An arginine stands out from a helix at this site, flanked by prolines on one side and a run of mostly polar residues on the other. The target is a CATRA-Associated Small Protein domain-containing protein from Herbidospora, and the binder is an antibody Fv. All structures and binding outcomes here come from computer prediction, and none has been tested in an assay.

Target sequence: MTAHDDLLDLAADIAQWRVPPEQWERIGGLLEQAAASLDEPAALRLVLEELENAGQGRITKIGTPPIVPPPPPVRERLNQLVHALSGPKK

Starting design: VH: EVQLVESGGGLVQPGGSLRLSCAASGFTLKLYEIHWVRQAPGKGLEWVAYIFPELGVTSYADSVKGRFTISADTSKNTAYLQMNSLRAEDTAVYYCARGEYGSGGGGLLYLQYWGQGTLVTVSS VL: DIQMTQSPSSLSASVGDRVTITCRASQSIGDYLAWYQQKPGKAPKLLIYSASSLQSGVPSRFSGSRSGTDFTLTISSLQPEDFATYYCQQAYNPDPLTFGQGTKVEIK

In silico complex, binder last:
């Protein structure tokens, strides 16, 4: 399904993102919503749009927070999405 | 059943090259992280690199960056570790390993499945 | 990098003894810690994941716990087949993934 393919492609992009830690909290919540919406293509499309927007991360000019790779909770959600979209069912 | 089989180890001179293979069966390799972990004789475990082919992610230990390259050929269900500019301190048994999704193995960083290892000896 | 410091480096114990091995992380890693057992000539075997969860097929005499950045592997009643080297591994940051230096347990 095209929405599932787009989510998998976005997950691959997200795995390589570097954003401030507070953005990762937002992204983690959106990944959770994506996982809950796998059977609802319209809802999933809205979540994908929000995820792409979250990847644009803000950078403040003064005291710029460090950009970091995905922290463990986000990595775990990315891995679980790959499994749900492409892995065998139990 | 899940199996990982390493091959390609051997004796090589310093500055030489060697390519290790990690042949996977019982699962689709591109959907997992494949880790290389090495163990020098009489020493502890040292993580070397991993690849997650479906997500396009690779990572390397500092001790091997620029010298080693991890890759996967999904049509052969096999991961590779290309080792260039080998040094005596690279002498070790090299294992490939994989974690598991879900409750059975925790996360993919908990290395539940290991191959038998392949010995690389770097000596004059 | 997250350093994992194990203690002791080795110990000798009798069958039936309670054995405790500790591992300290150089920074907070939550419960993202594994314990492995390795016997001579064999690949490591996962015993504990997520600091305290027992891997399937592992005897219940093995347990893990965390207090802050200090982690403990306990063998409640040591058996002859528990002769091995034990490694902790942080599963918090895979870049790089790191192991403790190992603890060799010898049966008297």
């Amino acid at each position: 399904m095209t929405a599932h393919d787009d989510l998998l492609d976005l997950a691959a992009d997200i795995a390589q993102w570097r954003v401030p830690p507070e953005q990762w909290e937002r992204i983690g919540g959106l990944l959770e919503q994506a996982a809950a919406s796998l059977d609802e293509p319209a809802a999933l499309r809205l979540v994908l749009e929000e995820l792409e927007n979250a990847g644009q991360g803000r950078i403040t000019k003064i005291g710029t927070p460090p950009i970091v790779p995905p922290p463990p909770p986000v990595r775990e959600r990315l891995n679980q999405l790959v499994h749900a979209l492409s892995g065998p069912k139990k | 059943e899940v199996q990982l089989v390493e091959s390609g180890g051997g004796l090589v001179q310093p500055g030489g090259s060697l390519r290790l293979s990690c042949a996977a069966s019982g699962f689709t390799l591109k959907l997992y992280e494949i880790h290389w972990v090495r163990q020098a004789p009489g020493k502890g475990l040292e993580w070397v690199a991993y690849i997650f082919p479906e997500l396009g992610v690779t990572s390397y230990a500092d001790s091997v960056k620029g010298r080693f390259t991890i890759s996967a050929d999904t049509s052969k269900n096999t991961a590779y570790l290309q080792m260039n500019s080998l040094r005596a301190e690279d002498t070790a048994v090299y294992y490939c390993a994989r974690g598991e999704y879900g409750s059975g193995g925790g996360g993919l960083l908990y290395l539940q499945y290991w191959g038998q290892g392949t010995l690389v000896t770097v000596s004059s | 990098d997250i350093q994992m410091t194990q203690s002791p480096s080795s110990l000798s114990a009798s069958v039936g003894d309670r054995v405790t091995i500790t591992c300290r992380a150089s920074q907070s890693i939550g419960d993202y810690l594994a314990w492995y057992q390795q016997k001579p000539g064999k690949a490591p075997k996962l015993l504990i994941y997520s600091a305290s969860s027992l891997q399937s097929g592992v005897p219940s005499r093995f347990s893990g716990s965390r207090s802050g950045t200090d982690f403990t592997l306990t063998i409640s009643s040591l058996q002859p087949e528990d002769f091995a080297t034990y490694y902790c591994q942080q599963a918090y940051n895979p870049d790089p993934l790191t192991f403790g230096q190992g603890t060799k347990v010898e049966i008297k």

Binder residues are marked HC (heavy chain) or LC (light chain), and unmarked residues belong to the target. Numbering is sequential along each chain. At the start, the arginine, Arg75, forms a salt bridge with HC Glu33. CDR-H2 lies against Ala11, Ala12, Ala15 and Val82, CDR-H3 reaches Arg75, Asn79 and His83, and LC tyrosines rest on Pro72.

## Step 1: HC 55

The change is HC leucine 55 to phenylalanine, in CDR-H2, where the leucine packs against Ala11, Ala12, Ala15 and Val82. Predicted affinity falls, and the starting design remains the running best.

The ring keeps those contacts, reaches Leu78 and adds a backbone hydrogen bond to Gln16, while HC Phe52 loses Val82. A broad ring may fit this nonpolar patch only by displacing its neighbours.

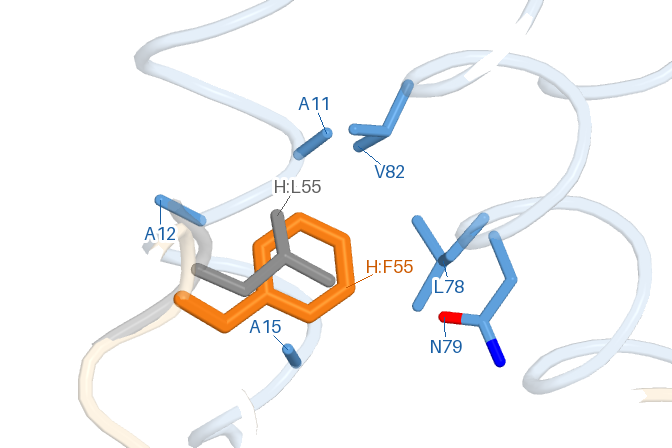
HC leucine 55 to phenylalanine beside Ala11, Ala12, Ala15, Leu78 and Val82, with the old side chain gray, the new one orange and target residues blue. These views use one predicted model apiece and draw its polar contacts as dashes; the text counts only contacts that most of the models share.

## Step 2: HC 101

In CDR-H3, HC Tyr101 lies against Asn79 and His83. With HC tyrosine 101 to phenylalanine, predicted affinity holds about level, and the change is not kept.

The ring retains His83 and trades Asn79 for Gln80, while HC Leu31 and HC Tyr32 also meet His83. The hydroxyl appears dispensable in this setting.

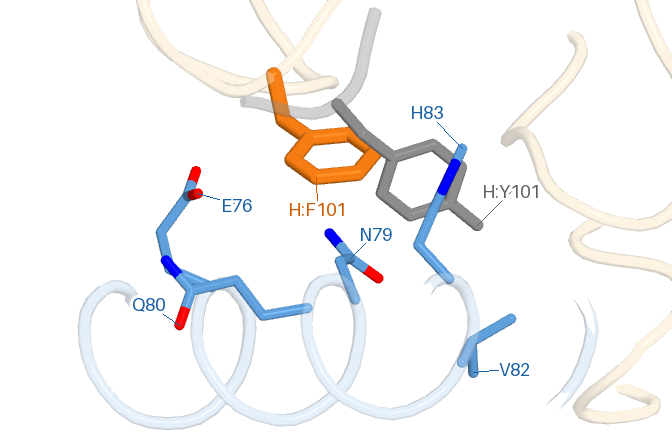
HC tyrosine 101 to phenylalanine, with Glu76, Asn79, Gln80 and His83.

## Step 3: HC 109

This step changes HC leucine 109 to arginine, replacing a CDR-H3 residue that packs against Arg75. Predicted affinity decreases sharply, so the running best stands.

The variant has no reliably modelled binding position. A likely cause is the positive charge placed beside Arg75, where leucine offered a neutral surface for the arginine's aliphatic stem.

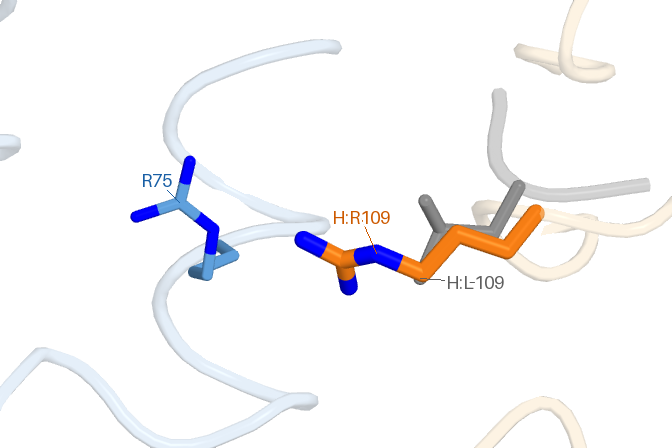
HC leucine 109 to arginine, with Arg75.

## Step 4: LC 97

LC Leu97, in CDR-L3, has no consistent contact with the target, and the change is LC leucine 97 to tryptophan. Predicted affinity rises, making this the running best.

The tryptophan only grazes Arg75, but the interface shifts around it. HC Tyr101 leaves His83 and gains Arg75, HC Tyr32 meets His83, and the backbone of HC Leu31 hydrogen-bonds to His83. The HC Glu33 salt bridge disappears, as does the contact between HC Leu108 and Asn79. The benefit may be indirect, with the larger side chain reseating nearby loops.

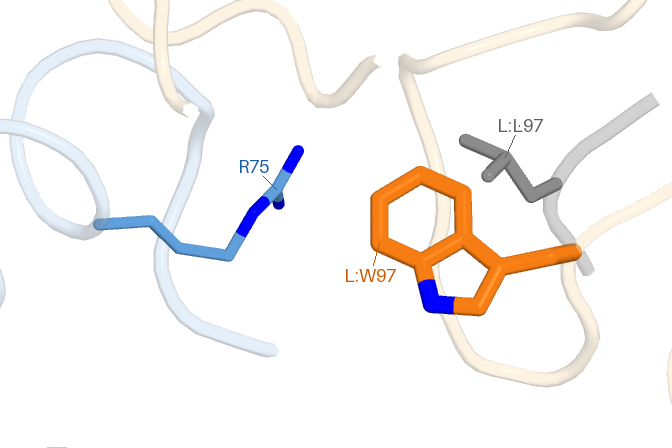
LC leucine 97 to tryptophan, with Arg75.

## Step 5: HC 101

Here the change is HC tyrosine 101 to tryptophan, at a ring that now touches Arg75, Glu76 and Asn79. Predicted affinity decreases, and tyrosine stays.

Tryptophan keeps Arg75 and Glu76 but loses Asn79, and a backbone hydrogen bond from LC Ala91 to Arg75 goes too. With these neighbours, the larger ring seems to sit less well along the helix.

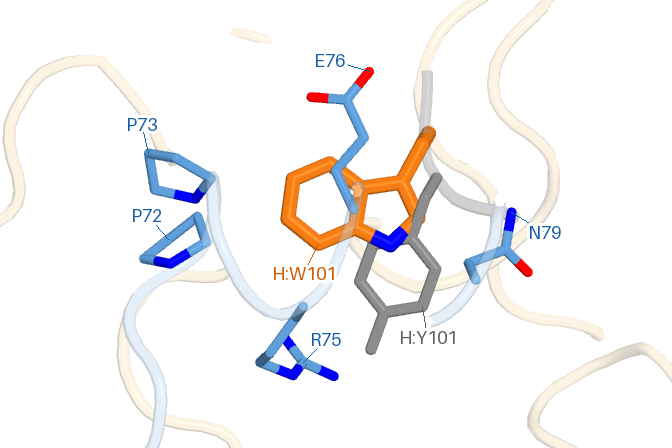
HC tyrosine 101 to tryptophan, with Pro73, Arg75, Glu76 and Asn79.

## Step 6: HC 55

HC leucine 55 to proline alters the residue covering the alanine patch and Val82. The result is a steep fall in predicted affinity, and the change is dropped.

No dependable complex emerges. Proline has less reach than leucine and restricts the backbone, so it probably both uncovers the patch and distorts CDR-H2.

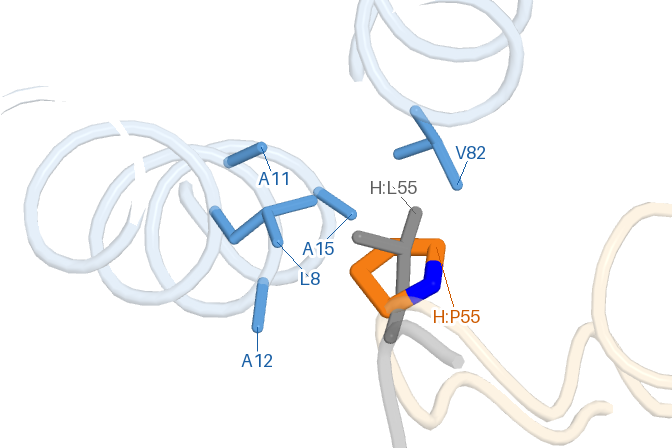
HC leucine 55 to proline, with Leu8, Ala11, Ala12, Ala15 and Val82.

## Step 7: HC 31

In CDR-H1, HC Leu31 packs against Ser86 and hydrogen-bonds to His83 through its backbone. On changing HC leucine 31 to serine, predicted affinity falls a long way, leaving the running best as it is.

The variant's placement on the target is uncertain. Serine could still offer the same backbone bond, which points to lost nonpolar bulk as the likelier problem.

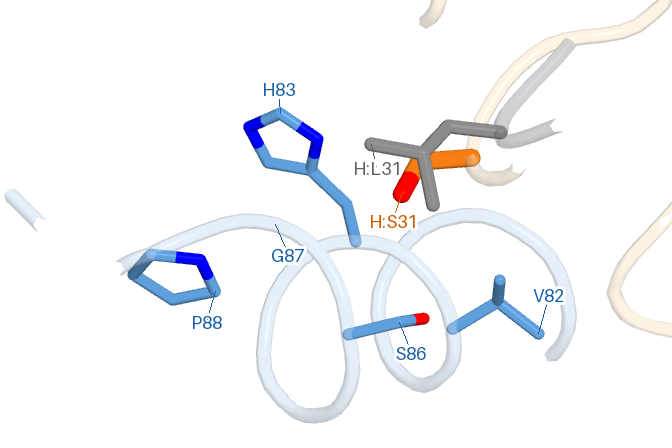
HC leucine 31 to serine, with Val82, His83, Ser86 and Gly87.

## Step 8: HC 55

HC leucine 55 to phenylalanine is now made alongside LC Trp97, with the leucine still on Ala11, Ala12, Ala15 and Val82. Predicted affinity decreases greatly, and leucine is retained.

The ring touches the same residues, yet HC Glu54 loses Leu8, HC Tyr101 loses Arg75, and the backbone of HC Gly107 lets go of Glu76. Extra bulk here plausibly tilts the binder and loosens distant contacts.

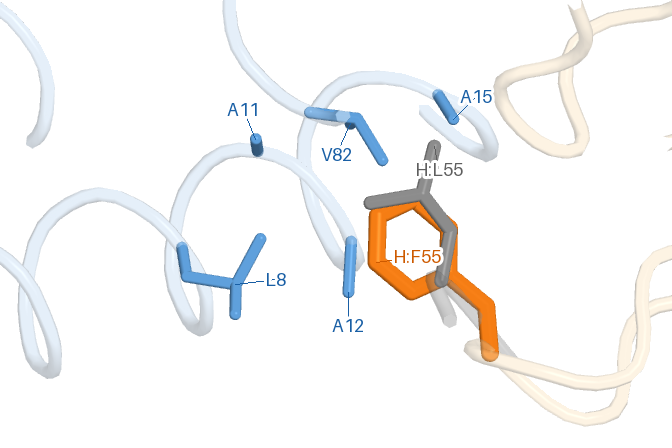
HC leucine 55 to phenylalanine, with Leu8, Ala11, Ala12, Ala15 and Val82.

## Step 9: HC 52, 55, 99 and 101

This step combines HC phenylalanine 52 to leucine, HC leucine 55 to isoleucine, HC glycine 99 to leucine and HC tyrosine 101 to tryptophan. Beforehand, HC Phe52 touches Val82, HC Leu55 covers the alanines and Val82, HC Gly99 has no regular contact, and HC Tyr101 meets Arg75, Glu76 and Asn79. Predicted affinity increases, and all four changes enter the running best.

HC Leu52 keeps Val82, HC Ile55 packs against Leu8, Ala12 and Val82, and HC Leu99 brushes Arg75 and Asn79. HC Trp101 stretches across Glu76, Asn79, Gln80 and His83. HC Glu33 regains its salt bridge and hydrogen-bonds to Asn79, although LC backbone bonds to Arg75 are lost. No single change can take the credit. Since tryptophan alone lowered predicted affinity in step 5, its fit probably depends on its neighbours.

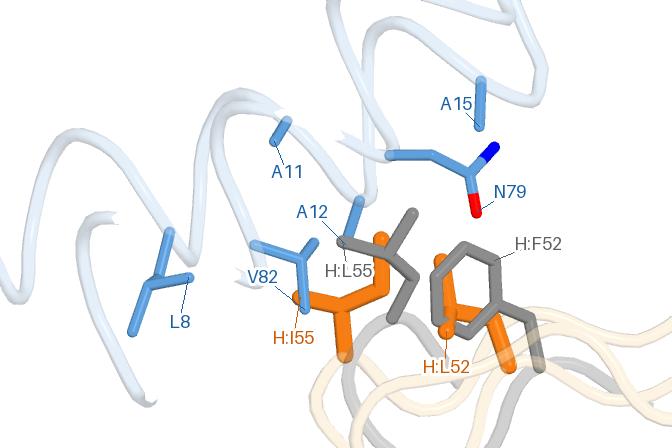
HC leucine 55 to isoleucine and HC phenylalanine 52 to leucine, with Leu8, Ala12, Asn79 and Val82.

## Step 10: HC 32, 55 and 99, LC 94

The changes are HC tyrosine 32 to histidine, HC isoleucine 55 to tryptophan, HC leucine 99 to tyrosine and LC proline 94 to tryptophan. The outgoing residues contact, in order, His83, the nonpolar patch, Arg75 and Asn79 (lightly), and Arg75. Predicted affinity falls heavily, and none is kept.

The binder finds no convincing position. Crowding by the large rings is plausible and agrees with the phenylalanine results at HC 55, but the causes cannot be separated.

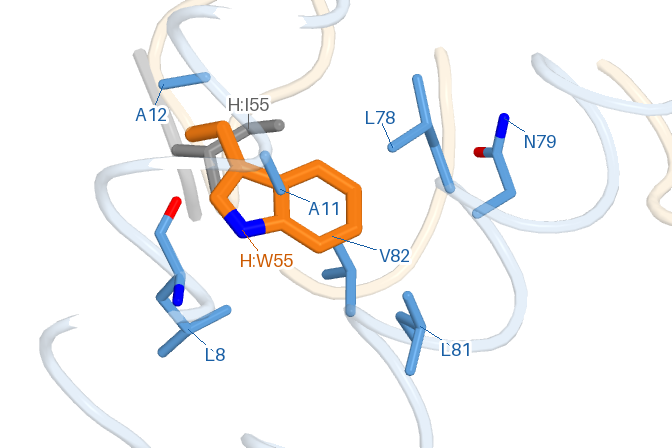
HC isoleucine 55 to tryptophan, laid onto the earlier design's pose, with Leu8, Ala11, Ala12, Leu78 and Val82.

## Step 11: HC 35, 101, 103 and 108

HC histidine 35 to glutamate comes with HC tryptophan 101 to asparagine, HC serine 103 to leucine and HC leucine 108 to histidine. The tryptophan spans the helix from Glu76 to His83, while HC His35 skims Arg75, HC Ser103 skims Glu76 and Gln80, and HC Leu108 skims Glu76. A large decrease in predicted affinity follows, and the set is discarded.

The modelled complex is too uncertain to read. Losing the ring at HC 101 removes the most packing, though any of the changes could contribute.

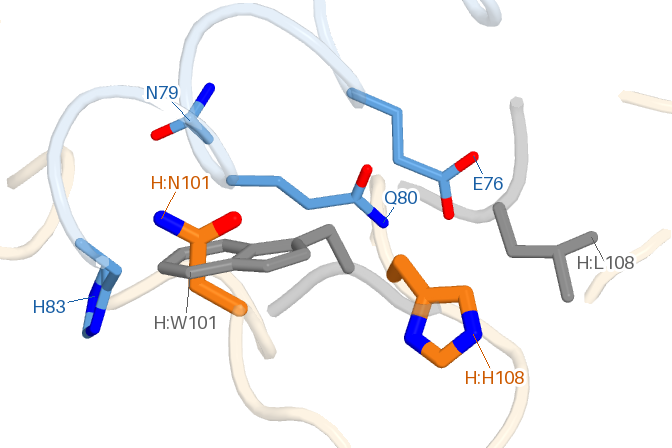
HC tryptophan 101 to asparagine and HC leucine 108 to histidine, laid onto the earlier design's pose, with Glu76, Asn79, Gln80 and His83.

## Step 12: LC 91

The change is LC alanine 91 to isoleucine, at a CDR-L3 position in marginal contact with Pro72. Predicted affinity rises, and the variant becomes the running best.

Isoleucine is just as marginal against Pro72. LC Asp95 gains Pro69, while HC Trp101 loses Glu76 and Gln80 and LC Pro94 loses Arg75. These contacts do not explain the gain, which may come from firmer packing within the binder.

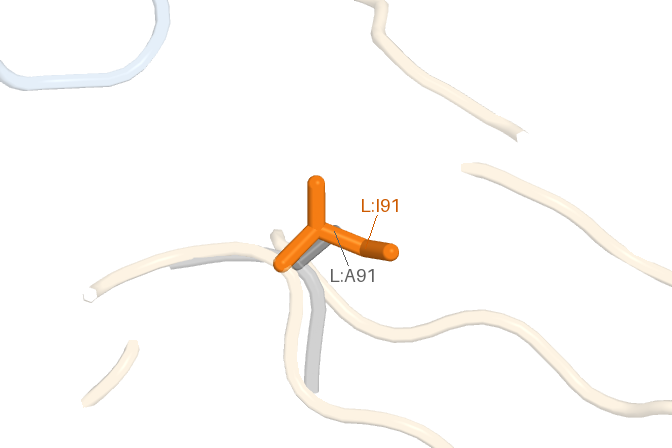
LC alanine 91 to isoleucine, with no target residue close enough to be drawn.

## Step 13: HC 101

HC tryptophan 101 to glutamine replaces the ring lying on Asn79 and His83. Predicted affinity decreases steeply, so tryptophan stays.

Glutamine packs against Asn79 and hydrogen-bonds to its backbone and to His83. However, HC Gly102 loses its backbone bonds to Glu76 and Gln80, and HC Gly105 loses its bond to Glu76. The ring may help position the glycine-rich loop, a role the new polar contacts do not replace.

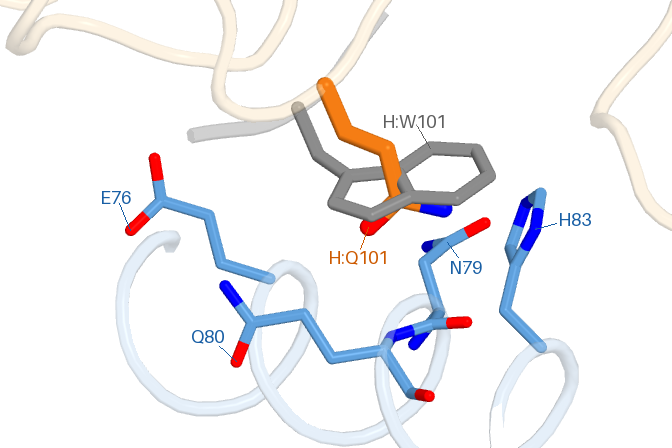
HC tryptophan 101 to glutamine, with Glu76, Asn79, Gln80 and His83.

## Step 14: HC 55, 101, 102 and 105

This step makes HC isoleucine 55 to phenylalanine, HC tryptophan 101 to histidine, HC glycine 102 to glutamate and HC glycine 105 to arginine. The isoleucine touches Ala11, Ala12 and Val82, and the tryptophan touches Asn79 and His83. Both glycine backbones bond to Glu76, with HC Gly102 also reaching Gln80. Predicted affinity falls far below that of the running best, which is retained.

The new rings keep their predecessors' contacts, but neither charged residue engages the target consistently, and HC Gly106 also loses Glu76. Side chains may stop this loop from presenting its backbone, though HC Phe55 is also a suspect.

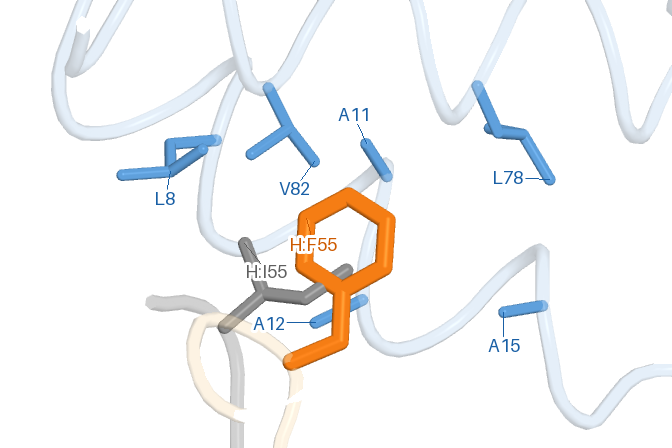
HC isoleucine 55 to phenylalanine, with Leu8, Ala11, Ala12, Ala15 and Val82.

## Step 15: HC 31

HC Leu31 rests on Ser86, and the change is HC leucine 31 to valine. Predicted affinity is essentially unchanged, and leucine remains.

Valine touches Val82, His83, Ser86 and Gly87, and HC Trp101 regains Gln80, without a net benefit. Taken with the serine result, this suggests a need for a nonpolar side chain, with some freedom in its length.

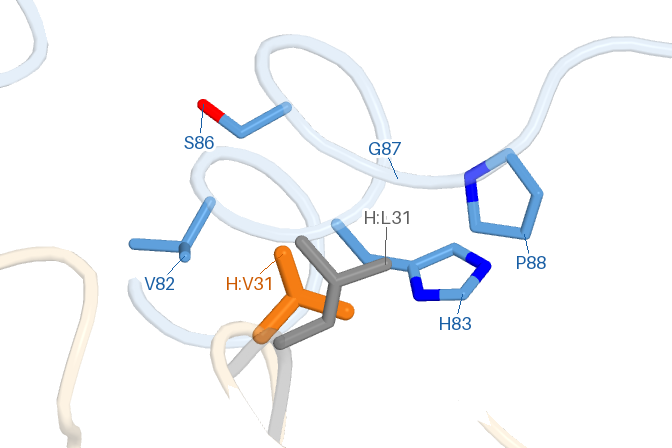
HC leucine 31 to valine, with Val82, His83, Ser86 and Gly87.

## The resulting design

The overall best is the design from step 12: VH: EVQLVESGGGLVQPGGSLRLSCAASGFTLKLYEIHWVRQAPGKGLEWVAYILPEIGVTSYADSVKGRFTISADTSKNTAYLQMNSLRAEDTAVYYCARLEWGSGGGGLLYLQYWGQGTLVTVSS VL: DIQMTQSPSSLSASVGDRVTITCRASQSIGDYLAWYQQKPGKAPKLLIYSASSLQSGVPSRFSGSRSGTDFTLTISSLQPEDFATYYCQQIYNPDPWTFGQGTKVEIK

It carries HC Leu52, HC Ile55, HC Leu99, HC Trp101, LC Ile91 and LC Trp97. Its predicted affinity is far higher than at the start, and its interface is modelled with confidence.

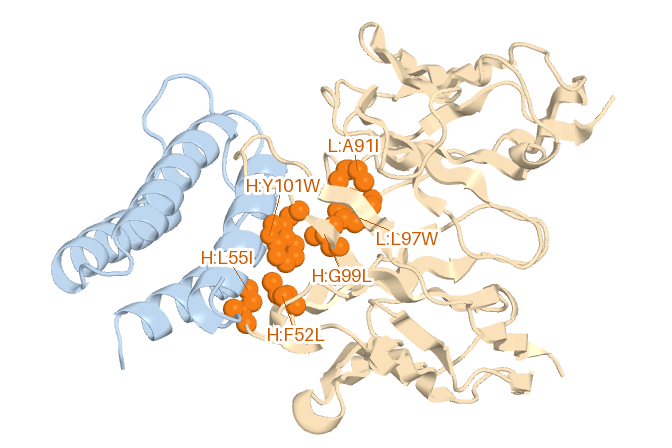
The whole final complex, with the target pale blue, the binder pale orange and side chains that differ from the start as orange spheres.

## What the target wants

The predictions favor a branched aliphatic residue at HC 55 against the alanines and Val82, and leucine or valine at HC 31 near Ser86. Along Asn79 and His83 they favor an aromatic ring at HC 101, with tryptophan succeeding only alongside other changes. Around Arg75, the best model pairs an acid at HC 33 with a neutral leucine at HC 109, while glycines at HC 102 and HC 105 to 107 offer their backbone to Glu76. LC Tyr32 and LC Tyr92 cover Pro72, and LC Asp95 forms a salt bridge with Arg18. Larger hydrophobic residues at LC 91 and LC 97 raise predicted affinity despite little direct contact.

The predictions argue against aromatic rings or proline at HC 55, serine at HC 31, positive charge at HC 109 and glutamine at HC 101. On less direct evidence, they also discourage charged side chains in the glycine-rich loop.